This surface asks a binder to solve two chemical problems at once. Much of it is helix, lined with small and aliphatic side chains that offer flat, greasy contact but few anchors. Charged side chains and exposed backbone groups lie among them, and any that a binder buries without a partner costs energy. A good binder must therefore cover the hydrophobic part closely and still satisfy the polar groups.

The target is the DNA primase/nucleoside triphosphatase C-terminal domain-containing protein from Arthrobacter sp. ISL-30, possibly one domain of it: MSQSRFRKFLADCIEKDGDPSVGLTPDELYGVYTSWCLIQRLEPESAKAFWAGMRANGIGPHQVNHRIVCPTLRMRGPAAADYILASQPDLI

The binder is a nanobody, and the first reference is this starting design: QVQLQESGGGLVQAGGSLRLSCAASGSVSDIIYFGWYRQAPGKEREQVAGILGSGRTIYADSVKGRFTISRDNDTVYLQMNSLKPEDTAVYYCAAIVAYYGGRYHPYYYWGQGTQVTVSS

Here is the predicted structure of the unmutated complex.
Amino acid sequence: MSQSRFRKFLADCIEKDGDPSVGLTPDELYGVYTSWCLIQRLEPESAKAFWAGMRANGIGPHQVNHRIVCPTLRMRGPAAADYILASQPDLI
Amino acid sequence: QVQLQESGGGLVQAGGSLRLSCAASGSVSDIIYFGWYRQAPGKEREQVAGILGSGRTIYADSVKGRFTISRDNDTVYLQMNSLKPEDTAVYYCAAIVAYYGGRYHPYYYWGQGTQVTVSS
């Protein structure tokens, strides 16, 4: 598995926010990763390989306020915009 | 907060061209989508063109090949060529701002609109 790919994904698409209400569900994090892969013209790794890569970068799901999230992460950038609009096409 | 200001509307003969501009100010870094919409009297507002944060573009079928949306920093343009009387409408710039990660609340911002009138 390619750790440099996952580090580039995180640098391009994810930022930390110390607000305790901020966090991404596992599906949201993998979803924005798949959108990033499409922009990069890459085939996404399986969810299993992706989550092994996220754990290697210190990212994993936790229970926070009755939600399962990767805490303090929010999405940003072009792939996040595409993911949000693809998952909610009625916004436009 | 985002403020949007349209300009460039006016009266033009059929077959002519206009270029609309939309200047965005405020918290522009969180804009995920800019769109141009139009509304003629007695009709529902319709999407004309859109541009995503990635640069990907969307067009209504009625304007494909004639209209081009583009973005330069915080200004969005709509180049309108081969204009027809049925393009007559008030044109609105819109922006969607969204934060994603537990604080996701899509917010829509609209300009005041600019009139485009295409005479035959």
């Amino acid at each position: 598995m390619s750790q440099s790919r996952f580090r580039k994904f995180l640098a391009d698409c994810i930022e930390k926010d110390g607000d305790p209400s901020v966090g991404l569900t596992p599906d949201e994090l993998y979803g924005v990763y798949t959108s990033w892969c499409l922009i990069q013209r890459l085939e996404p790794e399986s969810a299993k390989a992706f989550w092994a890569g996220m754990r290697a970068n210190g990212i994993g799901p936790h229970q926070v306020n009755h939600r399962i999230v990767c805490p303090t992460l929010r999405m940003r950038g072009p792939a996040a915009a595409d993911y949000i609009l693809a998952s909610q096409p009625d916004l436009i | 907060q985002v403020q949007l200001q349209e300009s460039g509307g006016g009266l033009v003969q059929a077959g002519g061209s206009l270029r609309l501009s939309c200047a965005a100010s405020g918290s522009v870094s969180d804009i995920i989508y800019f769109g141009w919409y139009r509304q003629a009297p007695g009709k529902e507002r319709e999407q004309v063109a859109g541009i995503l944060g990635s640069g990907r573009t969307i067009y209504a079928d009625s304007v494909k090949g004639r209209f081009t949306i583009s973005r330069d920093n915080d200004t969005v343009y709509l180049q309108m060529n081969s204009l027809k009387p049925e393009d007559t409408a008030v044109y609105y710039c819109a922006a969607i701002v969204a934060y994603y990660g537990g604080r996701y609340h899509p917010y829509y911002y609209w300009g005041q609109g600019t009139q485009v009138t295409v005479s035959s």

Residues are numbered sequentially along each chain. Every structure and every verdict on binding here is computed, the verdicts coming from interface scores on predicted structures, and none is measured. The reference is always the best design so far, and each round tries its swaps on it.

## Round 1: Tyr33 and Tyr100

The swaps are Y33D, in the binder's CDR1, and Y100I, in its CDR3. The starting design has no reliable predicted placement on the target, so what either tyrosine touches is unknown.

Given Y33D and Y100I, the binder will likely bind the target worse, and the reference stays. The new model is no better defined, so no contact explains the result. One possibility is that a charged aspartate suits a largely greasy surface less well than tyrosine.

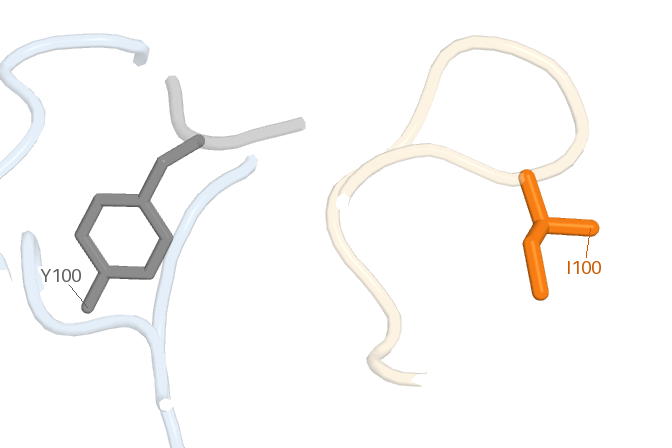
Y100I, with the old side chain in gray and the new one in orange; no target residue, which would be blue, is close enough to be drawn. Each close-up shows one of several predicted models, with close polar atoms joined by dashes; only those that persist from model to model count as bonds in the text.

## Round 2: Tyr33 and Tyr104

Y33F removes only a hydroxyl from the CDR1 tyrosine. Y104N replaces a CDR3 aromatic with a small polar side chain. The contacts of both residues are still undefined.

Following Y33F and Y104N, this binder is predicted to bind about as strongly as before, so neither swap is kept. The placement remains uncertain, and the contacts cannot say whether both swaps are neutral or offset each other.

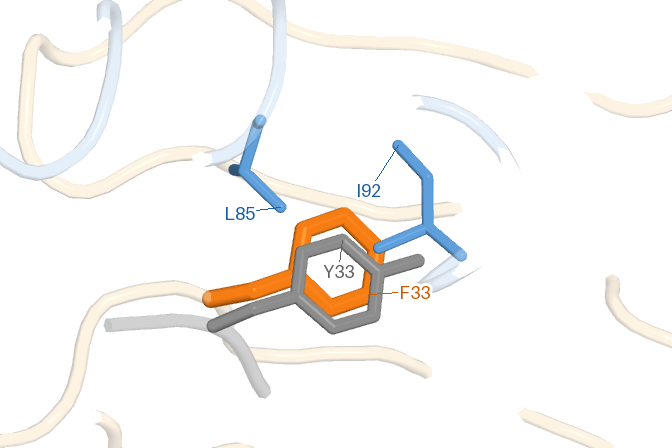
Y33F, shown with target residues Leu85 and Ile92.

## Round 3: Tyr104 and Tyr108

Both swaps are in CDR3. Y104F makes the side chain fully hydrophobic, and Y108R exchanges an aromatic for a long positive charge. The old contacts are again unknown.

Engineered into the reference, Y104F and Y108R together are computed to tighten binding by a large margin, and both are carried forward. The complex now has a confident predicted placement. The binder's Phe104 lies against target Ala81 and Ile84, while Arg108 rests on Ile92 and hydrogen-bonds to the backbone of Leu91 and Ile92. A plausible reading is that one side chain supplies greasy contact and the other satisfies exposed polar groups, though the pair cannot be separated.

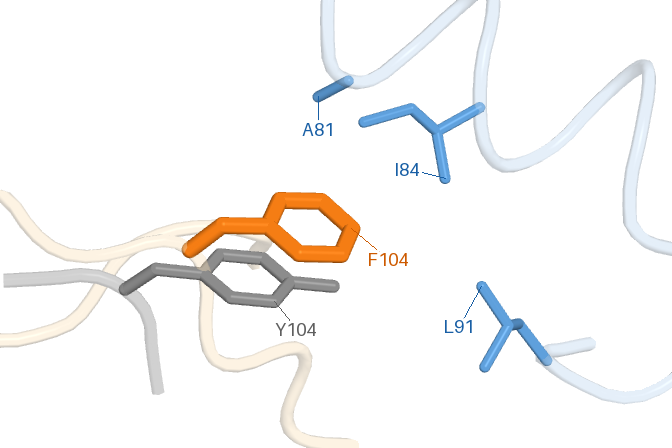
Y104F, shown with target residues Ala81, Ile84 and Leu91.

## Round 4: Ile32 and Tyr33

I32L and Y33L both fall in CDR1. In the reference, the binder's Ile32 touches target Pro78, Ala81 and Asp82, and Tyr33 covers Ile92.

Predicted binding after I32L and Y33L deteriorates sharply, and the reference stands. The confident placement is lost, and the contacts with it. Leucine has neither the ring nor the hydroxyl of tyrosine, which may matter at position 33, but I32L could equally be to blame.

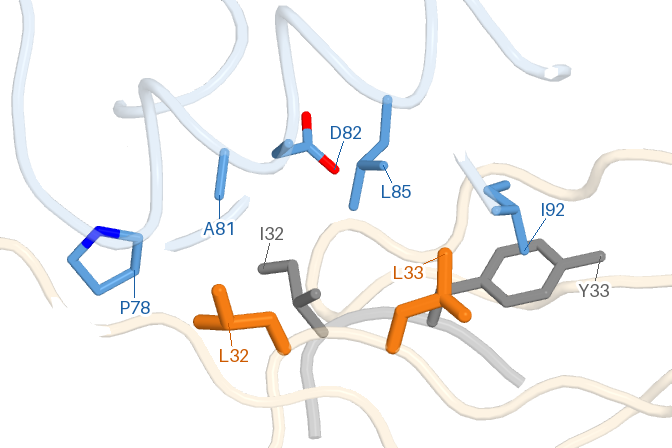
I32L and Y33L, shown with target residues Pro78, Ala81, Asp82, Leu85 and Ile92.

## Round 5: Tyr33 and Tyr99

Y33R puts a positive charge where the binder's CDR1 tyrosine meets target Ile92. Y99M changes a CDR3 tyrosine that lies against Gly77 and Ala81 and hydrogen-bonds to the backbone of Gly77.

Given Y33R and Y99M, the binder will likely bind the target much worse, and neither swap is kept. No confident placement survives. Methionine cannot replace the hydroxyl's hydrogen bond, a likely part of the loss, but the arginine's share is unknown.

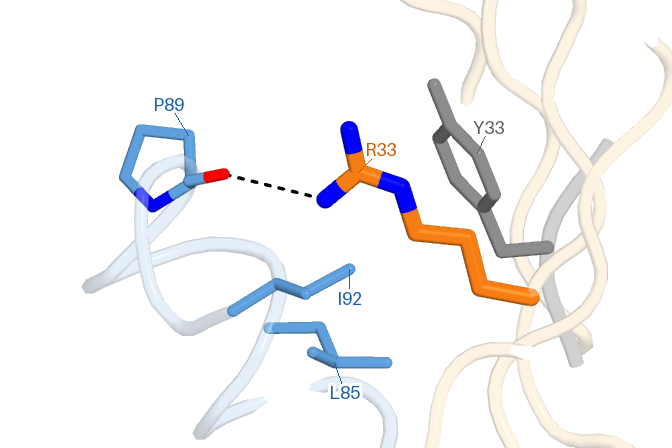
Y33R, shown with target residues Leu85, Pro89 and Ile92.

## Round 6: Tyr33 and Ile58

Y33W enlarges the CDR1 aromatic that sits on target Ile92. I58V trims a CDR2 side chain that only grazes the same isoleucine.

Following Y33W and I58V, this binder is predicted to bind far more weakly, and the reference is unchanged. Trp33 reaches both Leu85 and Ile92, but Val58 has no lasting contact and the whole binder settles differently. Leu52 leaves Ala86, Ser54 loses its backbone hydrogen bond to Asp82, and Arg56 loses its bond to Ser35. The bulk of tryptophan may force this shift, at the expense of the polar contacts in CDR2.

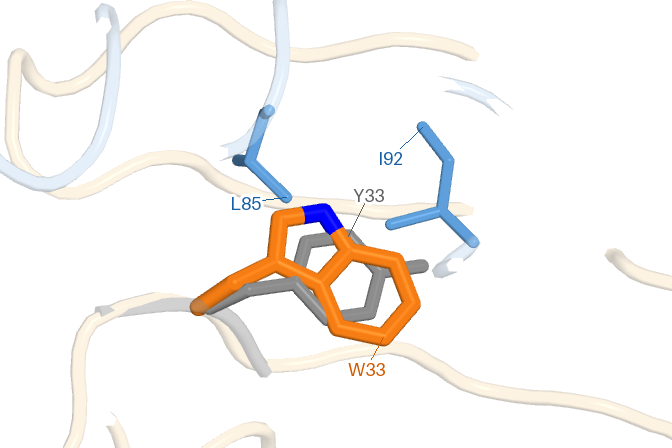
Y33W, shown with target residues Leu85 and Ile92.

## Round 7: Leu52 and Phe104

L52H makes a CDR2 side chain polar where it covers target Leu85 and Ala86. F104W enlarges the CDR3 aromatic resting on Ala81 and Ile84.

Engineered into the reference, L52H and F104W are computed to loosen binding greatly, and both are dropped. His52 keeps only Leu85, and Trp104 touches Met75 and Ile84. The binder moves, and Ile32, Tyr33 and Ile96 gain greasy contacts with Ile84 or Leu85. Ser54, however, loses Leu38 and its bond to Asp82, and Arg56 loses Ser35. The new hydrophobic contacts apparently do not repay the lost polar ones.

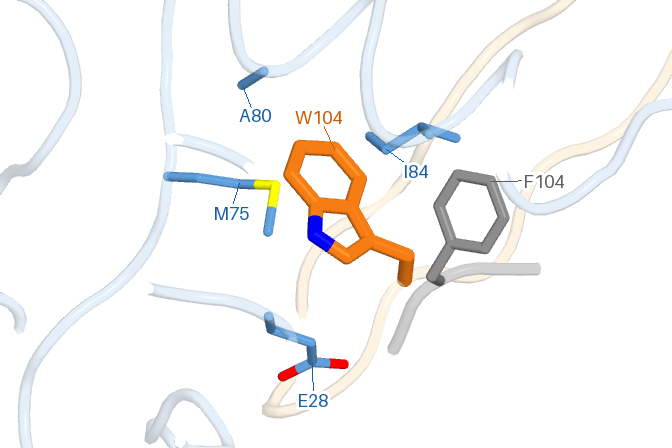
F104W, shown with target residues Glu28, Met75, Ala80 and Ile84.

## Round 8: Ile32 and Ile58

I32V shortens the CDR1 side chain that touches target Pro78, Ala81 and Asp82. I58Y puts an aromatic in CDR2, where isoleucine merely grazes Ile92.

Predicted binding after I32V and I58Y improves plainly, and both become part of the reference. Val32 keeps only Ala81, but Tyr58 now lies firmly on Ile92. Leu52 also reaches Asp82, and the backbone of Gly53 hydrogen-bonds to Arg41. The larger aromatic surface at position 58 is the likeliest gain, though I32V is not tested apart from it.

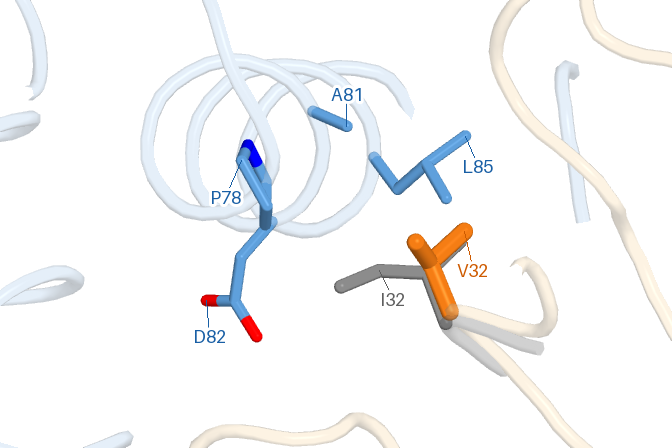
I32V, shown with target residues Pro78, Ala81, Asp82 and Leu85.

## Round 9: Leu52 and Tyr100

L52F places a ring in CDR2, where leucine contacts target Asp82, Leu85 and Ala86. Y100V shortens a CDR3 tyrosine that has no lasting contact.

Given L52F and Y100V, the binder will likely bind the target worse, so the reference holds. Phe52 keeps Leu85 and Ala86 but not Asp82, and Val100 touches nothing. Arg56 gains Leu38, while Gly53 loses Arg41, Tyr58 loses Ile92 and Arg108 loses its bond to Leu91. The bulkier ring may disturb its neighbors.

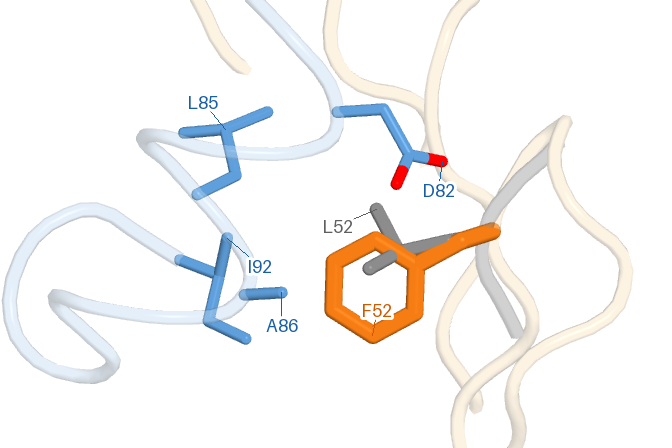
L52F, shown with target residues Asp82, Leu85, Ala86 and Ile92.

## Round 10: Val32 and Tyr33

V32I restores the earlier CDR1 isoleucine in place of the valine on target Ala81. Y33V removes the aromatic on Ile92.

Following V32I and Y33V, this binder is predicted to bind more weakly, and neither swap is kept. Ile32 only skims Pro78, Ala81 and Leu85, while Val33 still meets Ile92. Gln47 gains a hydrogen bond to the backbone of Pro89, and the backbone of Gly53 gains one to Asp82. Against that, Tyr58 trades Ile92 for Pro89, Leu52 leaves Asp82 and Arg56 leaves Ala86. Valine's smaller surface at position 33 may contribute.

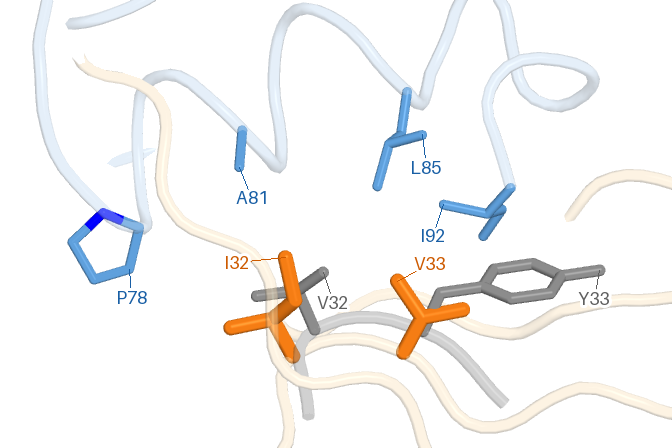
V32I and Y33V, shown with target residues Pro78, Ala81, Leu85 and Ile92.

## Round 11: Gly53 and Tyr100

G53I gives a side chain to a CDR2 glycine whose backbone hydrogen-bonds to target Arg41. Y100V returns to the CDR3 tyrosine that has no steady contact.

Engineered into the reference, G53I and Y100V are computed to tighten binding plainly, and both are carried forward. Ile53 covers Ile39, Pro78 and Asp82. Val100 now touches Met75, Arg76, Ala80 and Ala81 and forms a backbone-to-backbone hydrogen bond with Gly77, while Phe104 adds Leu85. Added hydrophobic contact is the probable cause, shared between the swaps in unknown proportion.

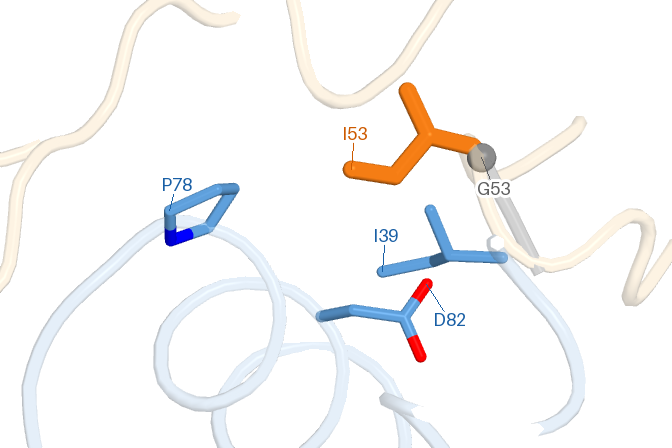
G53I, shown with target residues Ile39, Pro78 and Asp82.

## Round 12: Ser54 and Ala98

S54T adds a methyl group to a CDR2 serine that touches target Leu38 and bonds to Asp82 through both backbone and side chain. A98E puts a negative charge in CDR3, where alanine just meets Ala81.

Predicted binding after S54T and A98E deteriorates sharply, and the reference remains. Thr54 gains Ile39 and keeps one hydrogen bond to Asp82 but loses the backbone one. Glu98 lies against Gly77 and Ala81, while Leu52, Ile53 and Phe104 each lose a contact. The missing backbone bond may weigh heavily, though the unpaired charge of Glu98 cannot be excluded.

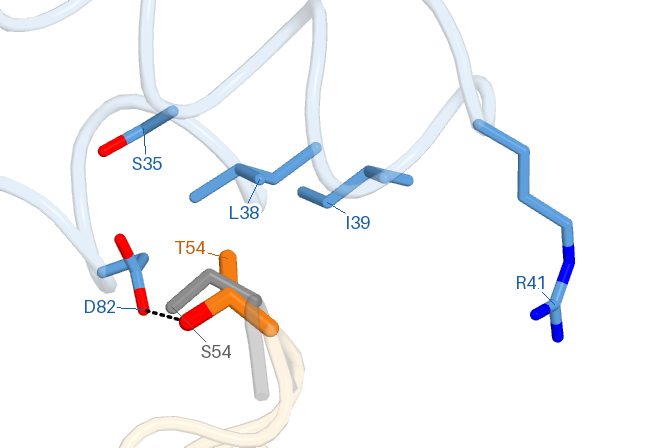
S54T, shown with target residues Ser35, Leu38, Ile39, Arg41 and Asp82.

## Round 13: Arg56 and Tyr58

Both swaps are in CDR2. R56L removes a charge that forms a salt bridge with target Asp82, a hydrogen bond to Ser35 and contact with Ala86. Y58E replaces the aromatic on Ile92 with a negative charge.

Given R56L and Y58E, the binder will likely bind the target worse, and both are dropped. Leu56 only skims Ala86, and Glu58 has no lasting contact. Leucine cannot pair with Asp82, which probably accounts for part of the loss.

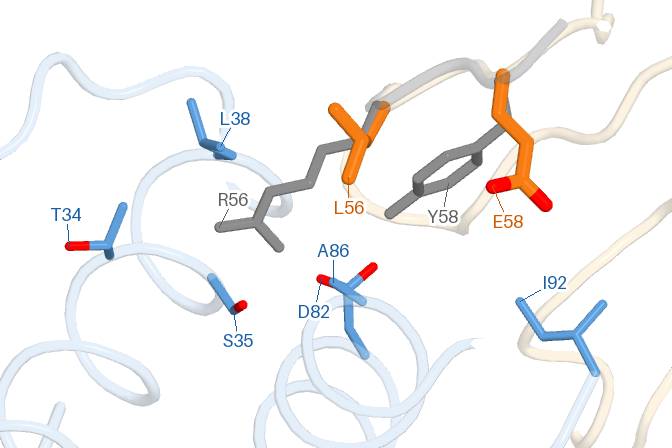
R56L and Y58E, shown with target residues Thr34, Ser35, Leu38, Asp82, Ala86 and Ile92.

## Round 14: Tyr33 and Val100

Y33K sets a positive charge at the CDR1 contact with target Ile92. V100A trims the CDR3 valine that touches Met75, Arg76, Ala80 and Ala81 and bonds to Gly77 through its backbone.

Following Y33K and V100A, this binder is predicted to bind more weakly, and the reference is kept. Lys33 grazes Leu85 and Pro89, and Ala100 touches nothing. Gln47 gains a bond to the backbone of Pro89 and Arg56 gains Leu38, but Tyr58 moves from Ile92 to Pro89 and Arg108 loses Leu91. Alanine may simply be too small to hold the valine's contacts.

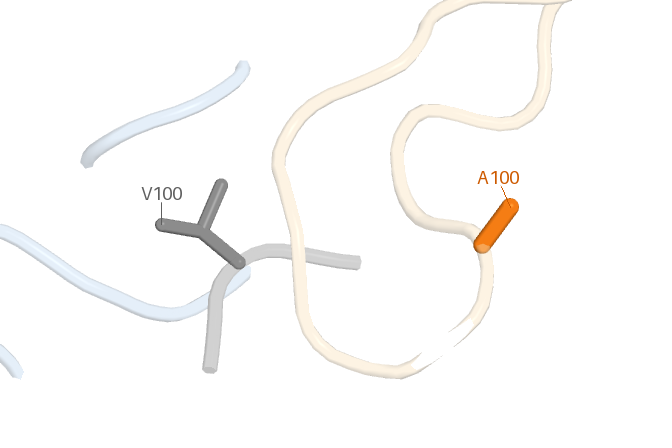
V100A, with no target residue close enough to be drawn.

## Round 15: Leu52 and Ser54

L52Y puts a larger, partly polar ring in CDR2, where leucine covers target Asp82, Leu85 and Ala86. S54V removes the hydroxyl from the serine that bonds to Asp82 and touches Leu38.

Engineered into the reference, L52Y and S54V are computed to loosen binding greatly, so neither is kept. Tyr52 retains only Leu85, and Val54 touches Pro78 without either bond to Asp82. The binder shifts: Asp30 gains a salt bridge with Arg74, Tyr33 exchanges Ile92 for Leu85, Tyr37 takes up Ile92, and Ile53 loses Ile39 and Pro78. Valine's inability to hydrogen-bond through its side chain is a likely factor.

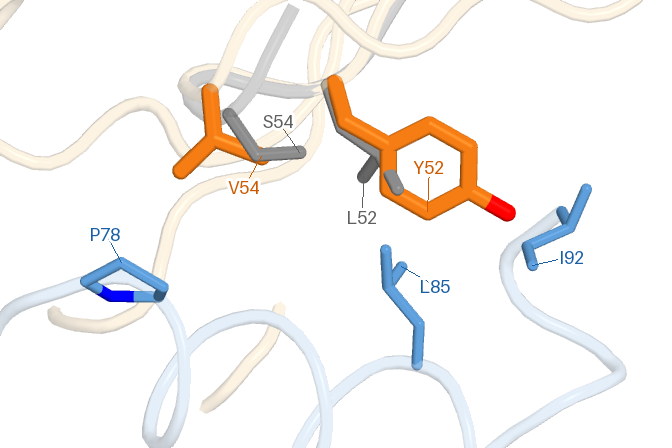
L52Y and S54V, shown with target residues Pro78, Leu85 and Ile92.

## Round 16: Tyr33 and Tyr58

Y33S and Y58R remove two aromatics, one in CDR1 and one in CDR2, that both rest on target Ile92.

Predicted binding after Y33S and Y58R deteriorates, and the reference stands. Ser33 skims Leu85, and Arg58 hydrogen-bonds to the backbone of Ala86. That new bond apparently does not make up for the aromatic cover lost from Ile92.

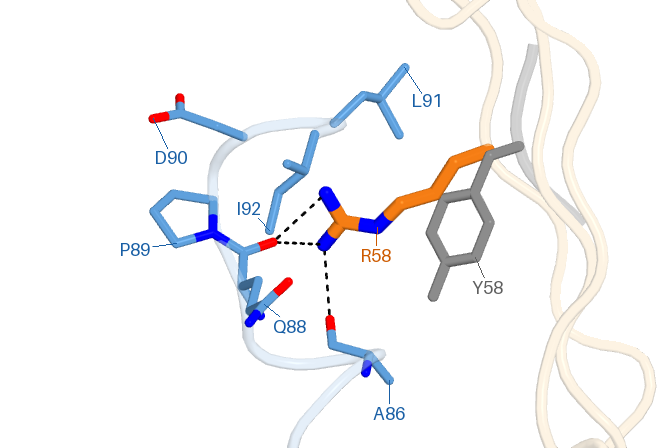
Y58R, shown with target residues Ala86, Gln88, Pro89, Asp90, Leu91 and Ile92.

## Round 17: Phe34 and Arg103

F34V shortens a CDR1 aromatic, and R103T removes a positive charge from CDR3. Neither old residue has a steady contact with the target.

Given F34V and R103T, the binder will likely bind the target no differently, and the reference is unchanged. Val34 and Thr103 touch nothing either, which fits two positions away from the interface.

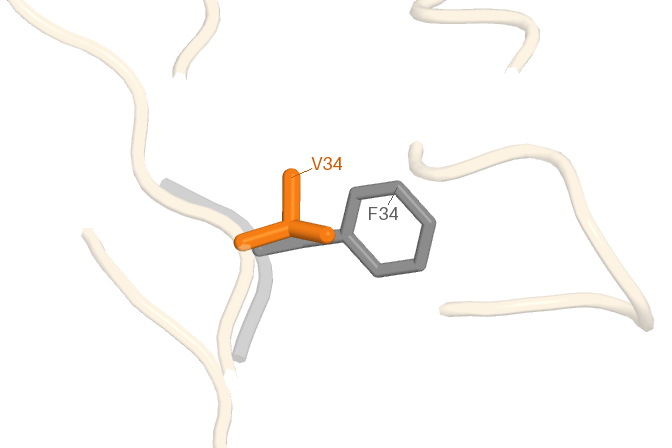
F34V, with no target residue close enough to be drawn.

## Round 18: Arg56 and Val100

R56E reverses the CDR2 charge that pairs with target Asp82 and also meets Ser35 and Ala86. V100D puts a charge in CDR3, where valine touches Met75, Arg76, Ala80 and Ala81 and bonds to Gly77.

Following R56E and V100D, this binder is predicted to bind more weakly, and both swaps are dropped. Neither new residue has a steady contact, and the binder shifts. Asp30 pairs with Arg74, Val32 meets Ile84 and Tyr37 meets Ile92, but Tyr33 leaves Ile92 and Leu52 loses Asp82 and Ala86. Glu56 carries the same charge as Asp82, so repulsion is a reasonable explanation.

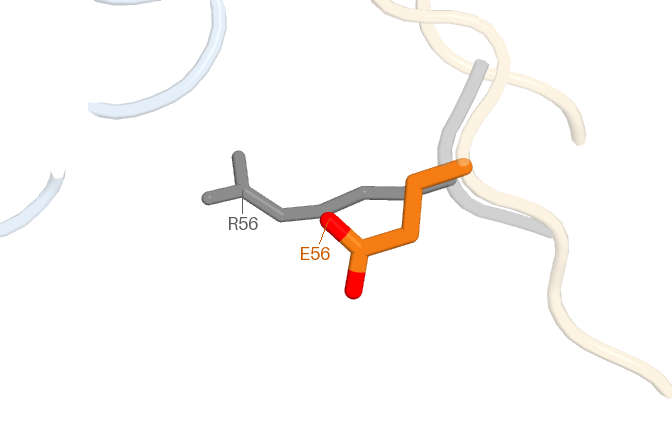
R56E, with no target residue close enough to be drawn.

## Round 19: Tyr33 and Val100

Y33M swaps the CDR1 aromatic on target Ile92 for a flexible, greasy side chain. V100I slightly enlarges the CDR3 valine that touches Met75, Arg76, Ala80 and Ala81 and bonds to Gly77.

Engineered into the reference, Y33M and V100I are computed to loosen binding, and neither is kept. Met33 still covers Ile92, but Ile100 loses every steady contact. Tyr58 leaves Ile92, Phe104 leaves Leu91, and Arg108 loses its bond to the backbone of Leu91. Isoleucine is as greasy as valine, so its extra size may be the difficulty.

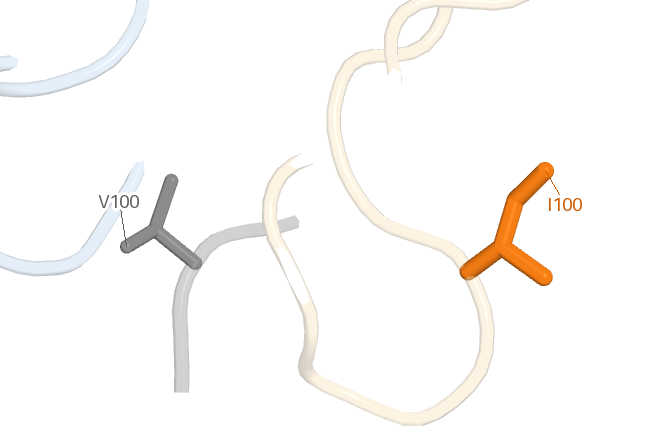
V100I, with no target residue close enough to be drawn.

## The resulting design

The overall best is the reference set in round 11. It carries Y104F, Y108R, I32V, I58Y, G53I and Y100V, and is predicted to bind far better than the starting design: QVQLQESGGGLVQAGGSLRLSCAASGSVSDIVYFGWYRQAPGKEREQVAGILISGRTYYADSVKGRFTISRDNDTVYLQMNSLKPEDTAVYYCAAIVAYVGGRFHPYRYWGQGTQVTVSS

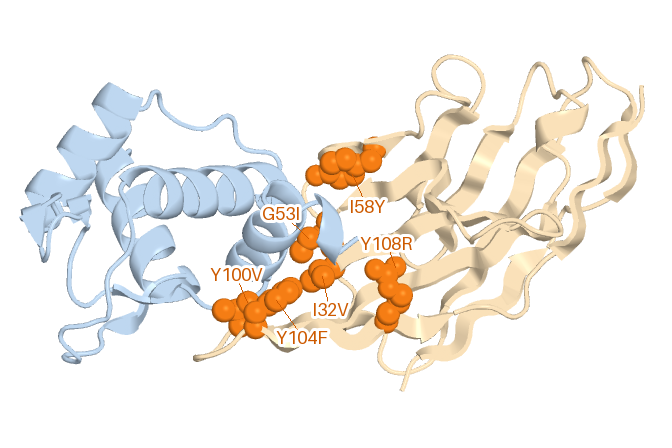
The whole final complex, with the target in pale blue, the binder in pale orange and the side chains that differ from the start as orange spheres.

## What this target wants from a binder

The predictions favor a CDR2 that mixes greasy and polar side chains. Leu52 covers Asp82, Leu85 and Ala86, and histidine, phenylalanine and tyrosine all accompany losses there. Ile53 adds cover on Ile39 and Pro78. Next to them, Ser54 and Arg56 satisfy Asp82: position 54 favors a small residue that keeps both hydrogen bonds, and position 56 a positive charge, since neither leucine nor glutamate serves.

At the Ile92 end, the predictions favor tyrosine at positions 33 and 58. No replacement for Tyr33 improves on it, although phenylalanine is level in the poorly placed starting design. At position 58, valine, glutamate and arginine all appear in weaker designs. Arg108 complements this greasy contact by bonding to the backbone of Leu91.

In CDR3, Phe104 suits the Ala81, Ile84, Leu85 and Leu91 surface, and Val100 suits its place beside Gly77, where alanine, aspartate and isoleucine all lose contact. Valine itself gains nothing there alongside L52F, so its value seems to depend on its surroundings. Val32 beside Ala81 is favored more tentatively.

What to avoid, then, is unpaired charge on the greasy surface, extra bulk at positions 33, 52 and 104, and any change that costs the bonds to Asp82. Nearly all of this comes from paired swaps, so the credit or blame for any single residue remains an inference.